# Fitting a nanobody to the mRNA interferase RelE/StbE

The target is a bacterial mRNA interferase of the RelE/StbE toxin family. Its binding site combines a strand near the N terminus with neighboring helices and the loop between them.

Target sequence: MRQINYSRDALKTLVGLPANTATRIRAKIAQYAAAPKAQTNNVKALQGSKGYFRLRVGDWRVIFRDDGTVILIVKVAARGSAYD

Starting nanobody: ELQLVESGGGLVQAGGSLTVSCAASGSIASLLIMGWSRQAPGKERELVAEIFRDGRLRYADTVKGRFTISRDNAKNTLYLQMNSLKPEDTAMYYCAAFEKSPYSDYYTEYWGQGTQVTVSG

The predicted pose of the binder on its target:
Amino acid sequence: MRQINYSRDALKTLVGLPANTATRIRAKIAQYAAAPKAQTNNVKALQGSKGYFRLRVGDWRVIFRDDGTVILIVKVAARGSAYD
Amino acid sequence: ELQLVESGGGLVQAGGSLTVSCAASGSIASLLIMGWSRQAPGKERELVAEIFRDGRLRYADTVKGRFTISRDNAKNTLYLQMNSLKPEDTAMYYCAAFEKSPYSDYYTEYWGQGTQVTVSG
């Protein structure tokens, strides 16, 4: 399982969400970290940002870097952001 | 690297009680958030309870009034006391924690491997 790090901003966003929403997002991140290739339908490489990806979780998008060993959760954003 | 190991799961009758524990390999006093989540077969993992370093508690609506999260900093152990158990509480229970990196503004999340709780009846 890859190590999962959160930026301060990403964690602050999650703590501010309704508990069920935040838990769903964290669980999907953990699921990706355990089996990245099983999540290809929900993961998209971001154009113009090498090493950055977007994970879709319902109405939310998780912006992250993944170097094969460490996942850094950079931002959690609502659907309809620039990260669709 | 912080390791989290859950224990205390087992089979219990509906209406019964059970305490699960999460032993940490290091100090838990400085951890920002510790908590319990659960996952039943075929379902999404869901929050059960969280405890923040400042003492604030958060519970899922489905367990409020029945479950109590607590920690013992001297033993580096997180607890979940589960009362009035229902078959719907059957799941793998996972401990998780957020630790602030001493060298950055990043937080590392650690997960345990889980302990099974099965509620019959």

Residues are numbered sequentially along each chain, not by an antibody scheme. All structures and binding outcomes here are computed, not measured.

At the start, the binder's CDR3 loop pairs backbone to backbone with target Ile4 and Tyr6, while CDR2 and the framework meet the helices. Each mutant is built on, and compared with, the best design so far, called the working design.

## The surface around target Leu11 and Arg26

Q: Binder Phe98 rests against target Tyr6, Leu11 and Arg26, and binder Tyr106 against target Leu72. What does Phe98→Asp/Tyr106→Met do?

A: Predicted binding is greatly reduced. The nanobody docks differently, with Asp98 by target Arg65 and Leu72, and Met106 on target Arg8 and Leu11. A small charged group probably cannot replace a ring on a largely nonpolar patch.

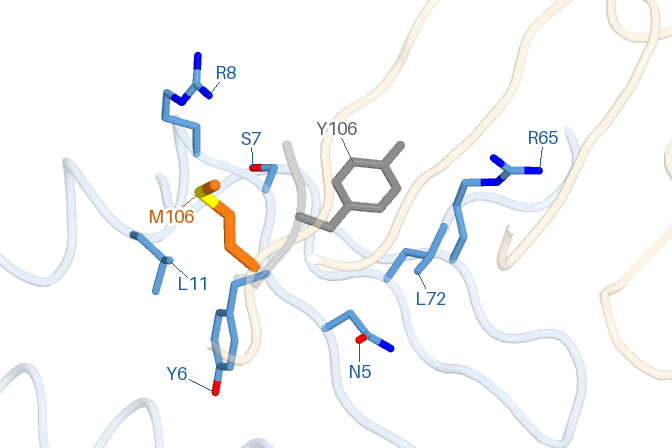
Tyr106→Met is shown with the old side chain gray, the new one orange, and target residues including Arg8, Leu11 and Leu72 blue. Dashes in these pictures mark polar contacts in a single prediction; a bond that most other predictions lack is treated as absent in the text.

Q: Binder Glu50 forms a salt bridge with target Arg26, which Phe98 also touches. How does Glu50→Leu/Phe98→Glu fare?

A: It is strongly disfavored by the calculation, and no reliable docking emerges. Removing a charge pair and burying an acid could both contribute.

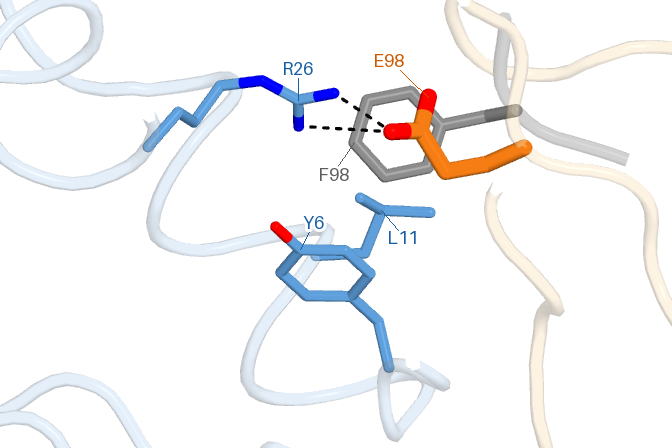
Phe98→Glu appears with target Tyr6, Leu11 and Arg26.

Q: Binder Leu32 grazes target Leu11, and binder Asp54 has no lasting contact. What about Leu32→Tyr/Asp54→Ser?

A: Predicted binding is essentially unchanged, so neither is kept. Tyr32 settles against Leu11, but binder Arg58 loses its hydrogen bond to the target Val15 backbone, perhaps offsetting the gain.

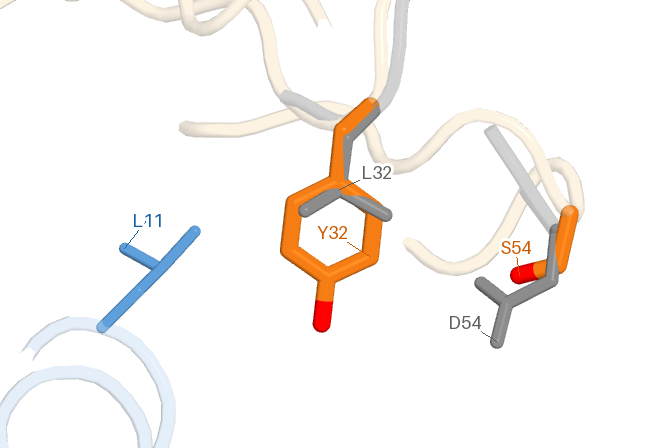
Leu32→Tyr/Asp54→Ser is drawn with target Leu11.

Q: Binder Asp105 brushes target Tyr6, Ser7 and Arg8, beside the patch under Phe98. What follows from Phe98→Leu/Asp105→Thr?

A: The pair is computed to be about neutral and is not retained. Leu98 still covers target Tyr6 and Leu11, though not Arg26, and binder Phe52 leaves target Val15. Position 98 seems to need nonpolar bulk more than a ring.

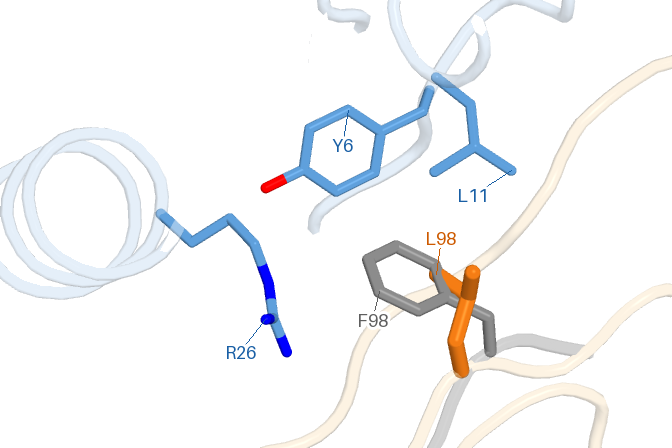
Phe98→Leu is shown with target Tyr6, Leu11 and Arg26.

## The target's first strand and Arg8

Q: Binder Met34, Leu57 and Glu99 make no consistent contact, while Tyr106 lies on target Leu72. What does Met34→Ser/Leu57→Thr/Glu99→Leu/Tyr106→Val do?

A: It is expected to hurt. Val106 still reaches Leu72, and binder Ile33 and Arg58 gain contacts with target Leu11 and Leu17, respectively. The contacts do not explain the decline.

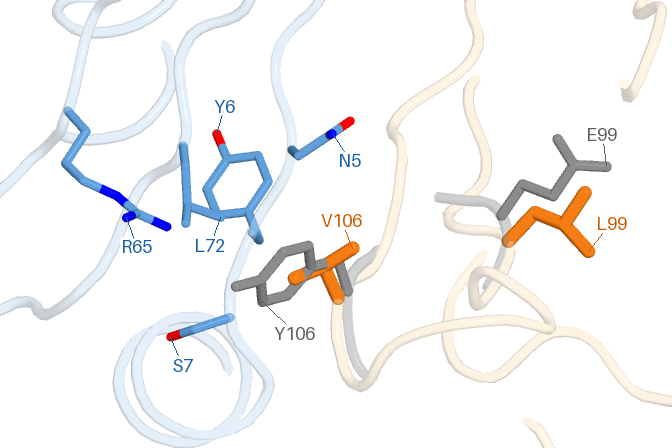
Glu99→Leu/Tyr106→Val appears with target Asn5, Tyr6 and Leu72.

Q: Binder Ile28 and Lys100 lack steady partners, Leu32 skims target Leu11, and Tyr106 meets target Leu72. How does Ile28→Thr/Leu32→Tyr/Lys100→Phe/Tyr106→Val fare?

A: It is predicted to stabilize the complex and becomes the working design. Tyr32 lies against target Leu11, Phe100 against Arg8, and Val106 against Asn5, although binder Glu109 loses its hydrogen bond to target Tyr6. A ring may suit Arg8 better than a positive lysine does, but no substitution can be credited alone.

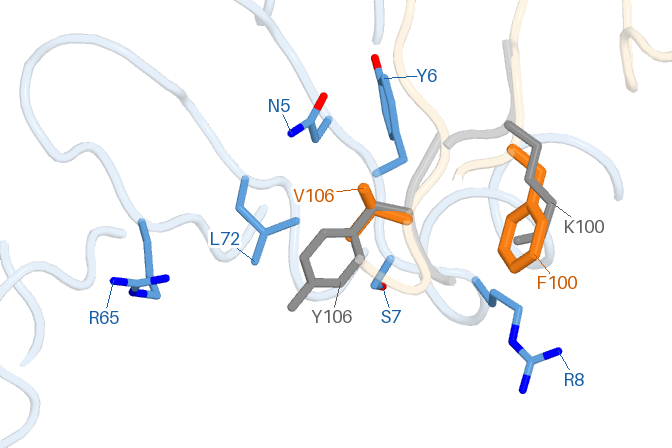
Lys100→Phe/Tyr106→Val is drawn with target Asn5, Arg8 and Leu72.

Q: Binder Glu109 pairs with the target Ile4 backbone, touches Tyr6 and forms a salt bridge with Arg26. Binder Ser104 has no regular partner. What about Ser104→Ala/Glu109→Leu?

A: Predicted binding is improved, and both substitutions join the working design. Leu109 gives up the salt bridge but keeps the backbone bond and the Tyr6 contact. Leucine may be cheaper to bury against that ring than a carboxylate.

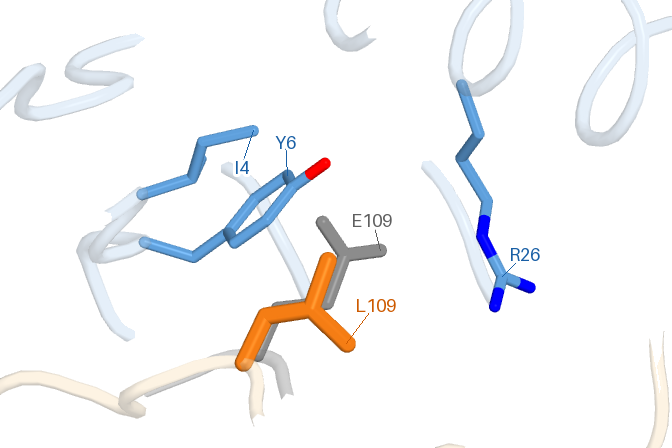
Glu109→Leu is shown with target Ile4, Tyr6 and Arg26.

## The strand pairing and the loop after target Val15

Q: Binder Arg58 now bonds to the backbone of target Val15 and Leu17 and touches Ala19. In CDR3, Asp105 pairs with target Arg8, Tyr107 bonds to the target Tyr6 backbone and covers Arg8 and Leu11, and Thr108 meets target Gln3 and Asn5. What does Arg58→Gly/Asp105→Phe/Tyr107→Arg/Thr108→Ser do?

A: It is expected to hurt badly, and the model finds no dependable placement. Likely costs include the lost Arg58 bonds and a new positive charge beside target Arg8.

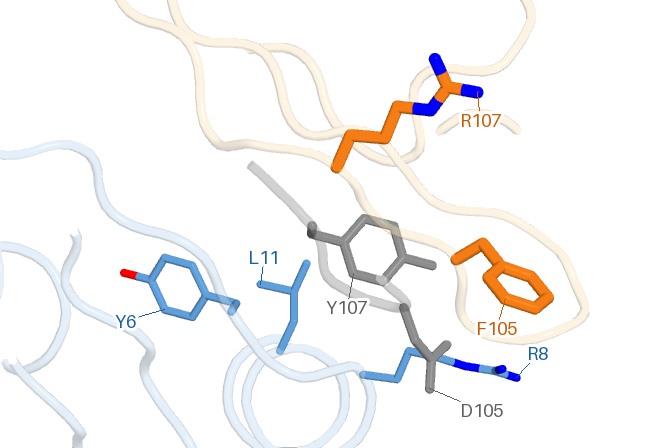
Asp105→Phe/Tyr107→Arg is overlaid on the earlier design's pose, with target Tyr6, Arg8 and Leu11.

Q: Binder Glu50 and Phe98 share target Arg26, while Arg58 holds the target's loop and Thr108 its strand. What follows from Glu50→Tyr/Arg58→Tyr/Phe98→Tyr/Thr108→Arg?

A: It is computed to be highly unfavorable. Tyr98 hydrogen-bonds to Arg26, but Tyr50 and Arg108 hardly reach the target and Tyr58 disengages. Binder Glu44 also loses its salt bridge to target Lys28. One new bond probably cannot repay these polar losses.

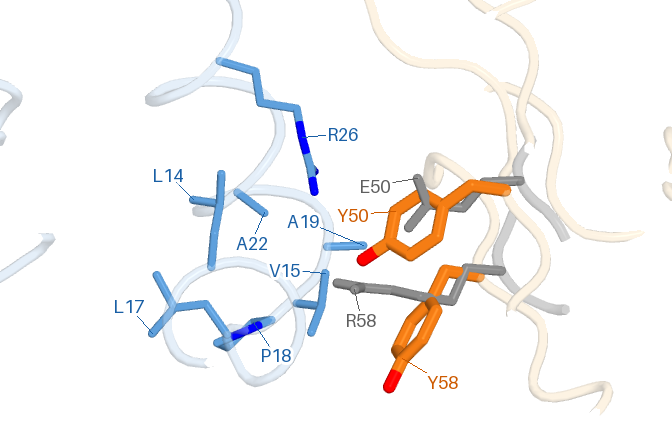
Glu50→Tyr/Arg58→Tyr appears with target Val15, Leu17 and Arg26.

Q: Binder Tyr32 covers target Leu11 and Val15, Phe52 also meets Val15, and Arg58 and Thr108 bond to the loop and strand. How does Tyr32→Ser/Phe52→Tyr/Arg58→Tyr/Thr108→Asp fare?

A: Predicted binding is sharply reduced, leaving the orientation uncertain. Serine probably covers too little nonpolar surface, and tyrosine cannot supply arginine's array of hydrogen-bond donors.

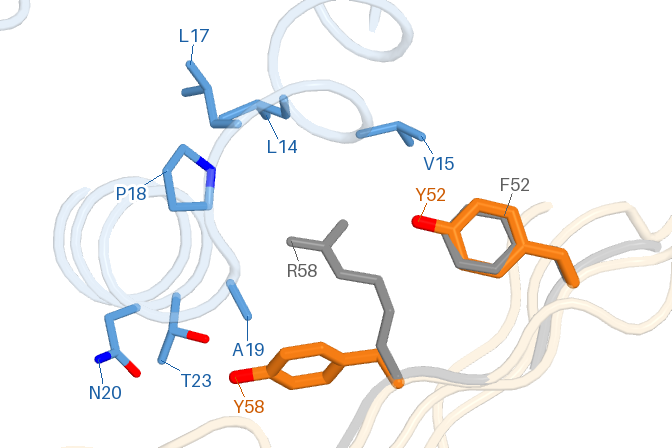
Phe52→Tyr/Arg58→Tyr is superimposed on the earlier design's pose, with target Val15, Leu17 and Ala19.

Q: Binder residues 107 to 109 run along target Gln3 to Tyr6, and Arg58 grips the loop. What about Arg58→Phe/Tyr107→Gln/Thr108→Gln/Leu109→Thr?

A: It is predicted to destabilize the complex severely, and no trustworthy arrangement results. Backbone pairing remains chemically possible, but may need the nonpolar packing that these polar CDR3 side chains would weaken.

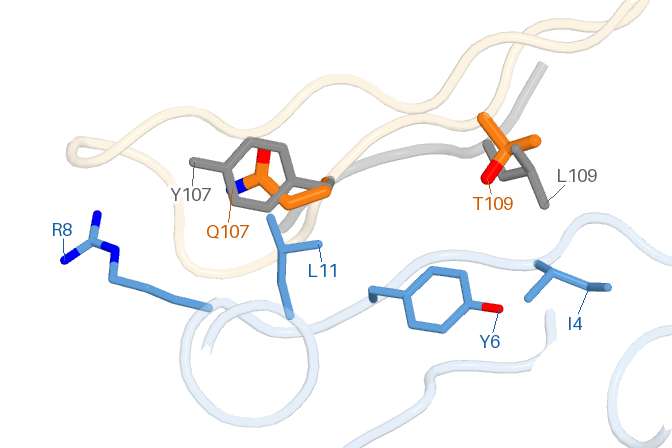
Tyr107→Gln/Leu109→Thr is drawn with target Ile4, Tyr6, Arg8 and Leu11.

Q: Binder Val106 touches target Asn5 and Tyr6, its neighbors Asp105 and Tyr107 engage target Arg8, and Arg58 holds the loop. What does Arg58→Trp/Asp105→Glu/Val106→Leu/Tyr107→Ser do?

A: The calculation strongly disfavors it and yields no convincing complex. The substitutions at 105 and 106 are conservative, so losing Arg58 and the Tyr107 ring seems the likelier cause.

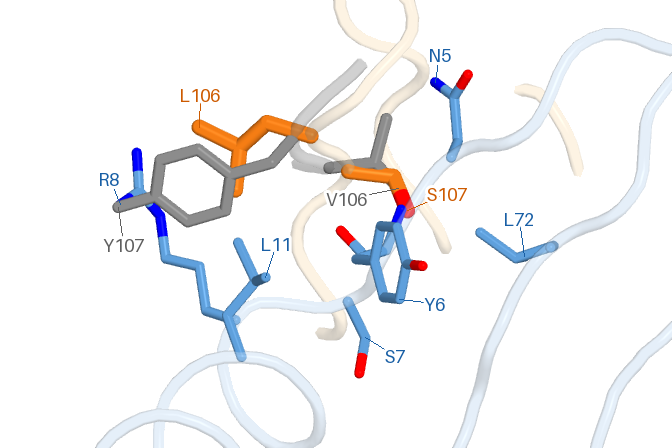
Val106→Leu/Tyr107→Ser appears with target Asn5, Tyr6, Arg8 and Leu11.

## The helical face and its rim

Q: Binder Phe52 sits on target Val15, and Tyr107 on target Arg8 and Leu11. What follows from Phe52→Ala/Tyr107→Phe?

A: Predicted binding is greatly reduced. Phe107 preserves the tyrosine's contacts, but Ala52 no longer reaches Val15. Binder Arg58 shifts against Val15 and near the like charge of target Arg26, and binder Val106 leaves target Tyr6. The missing ring at 52 is the likelier cause, though it is not tested alone.

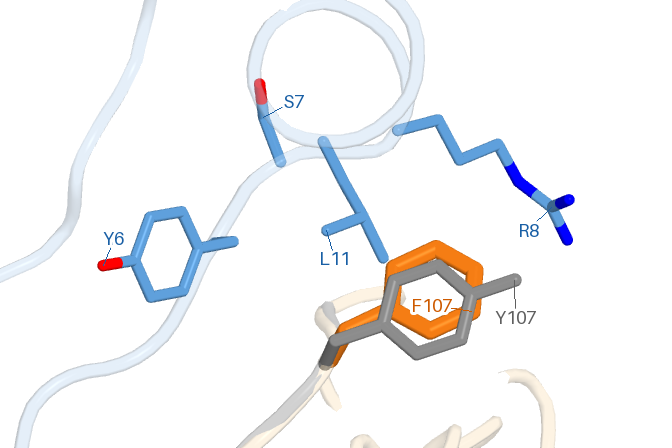
Tyr107→Phe is shown with target Tyr6, Arg8 and Leu11.

Q: Binder Leu31, Asp54, Glu99 and Ser101 make no sustained contact with the target. How does Leu31→Ile/Asp54→Ser/Glu99→Lys/Ser101→Asn fare?

A: It is expected to help and becomes the working design. The new residues form no steady contacts either. Binder Arg58 approaches target Arg26 and binder Val106 leaves target Tyr6, so the contacts offer no explanation for the gain.

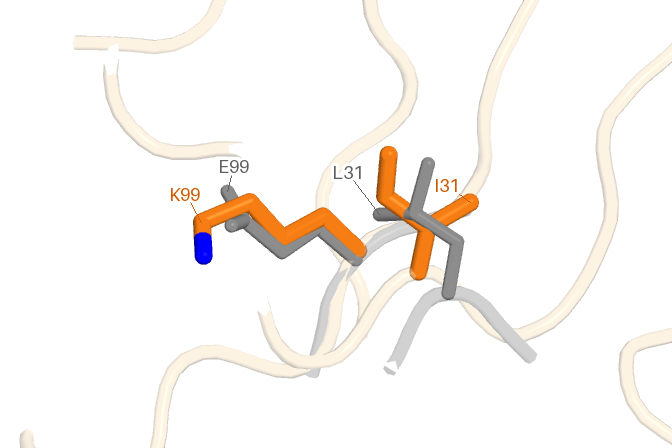
Leu31→Ile/Glu99→Lys is shown with no target residue near enough to draw.

Q: Binder Arg58 now bonds to the target Leu17 backbone, near Arg26. Binder Phe52, Asp105 and Thr108 still engage target Val15, Arg8 and the strand, respectively. What about Phe52→Ile/Arg58→Ile/Asp105→Tyr/Thr108→His?

A: It is computed to be very unfavorable. Ile52 keeps Val15, Tyr105 hydrogen-bonds to Arg8, and His108 bonds to target Gln3 and Asn5, but Ile58 only brushes target Ala19. The salt bridges to target Arg8 and Lys28 disappear, as does the packing of binder Leu109 on target Tyr6. These losses and the missing loop bond probably outweigh the gains.

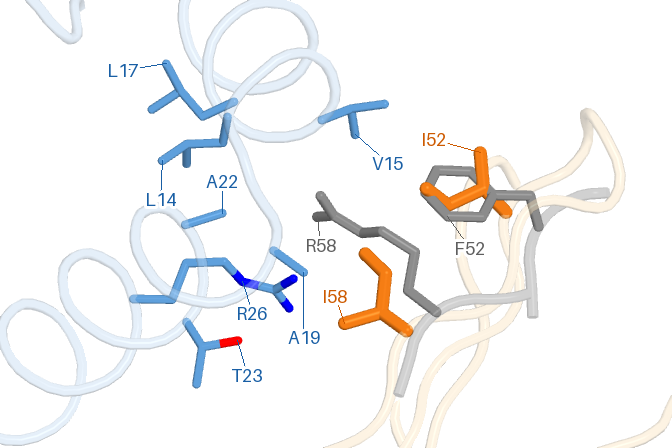
Phe52→Ile/Arg58→Ile appears with target Val15, Leu17, Ala19 and Arg26.

Q: Binder Arg58 bonds to target Leu17 while close to the positive Arg26, and binder Phe100 leans on target Arg8. What does Arg58→Leu/Phe100→Met do?

A: It is predicted to destabilize the complex greatly. Met100 keeps the Arg8 contact, while Leu58 touches target Ala19 but cannot bond to the loop. That bond seems worth more than relief from repulsion, although losing the Phe100 ring may also count.

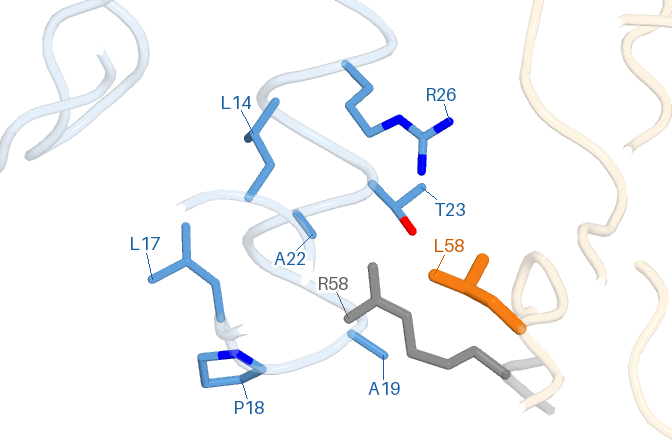
Arg58→Leu is drawn with target Leu17, Ala19 and Arg26.

## The whole interface

The best design carries Ile28→Thr/Leu32→Tyr/Lys100→Phe/Tyr106→Val, Ser104→Ala/Glu109→Leu and Leu31→Ile/Asp54→Ser/Glu99→Lys/Ser101→Asn. Its predicted binding is greatly improved over the start, and its interface is modelled with confidence.

Final nanobody: ELQLVESGGGLVQAGGSLTVSCAASGSTASIYIMGWSRQAPGKERELVAEIFRSGRLRYADTVKGRFTISRDNAKNTLYLQMNSLKPEDTAMYYCAAFKFNPYADVYTLYWGQGTQVTVSG

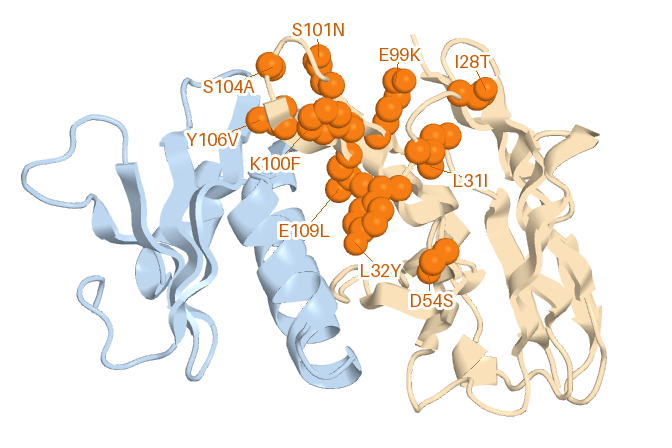
The final complex shows the target in pale blue, the binder in pale orange, and side chains that differ from the start as orange spheres.

The predictions favor a CDR3 whose positions 107 and 109 pair with the backbone of target Tyr6 and Ile4, with a ring at 107, threonine at 108 and leucine at 109. They favor nonpolar cover for target Tyr6, Leu11 and Val15, supplied by binder Tyr32, Phe52 and a phenylalanine or leucine at 98. Around this patch, binder Glu44, Glu50 and Asp105 pair with target Lys28, Arg26 and Arg8, binder Phe100 lies against Arg8, and binder Arg56 and Arg58 bond to the backbone of target Val15 and Leu17.

Because the substitutions come in groups, each positional preference is an inference. The most consistent is to keep binder Arg58, since every mutant replacing it is strongly disfavored. The predictions also argue against an acid at binder position 98, losing the acid at 50, shrinking Phe52, and trading the ring at 107 for a polar or charged side chain.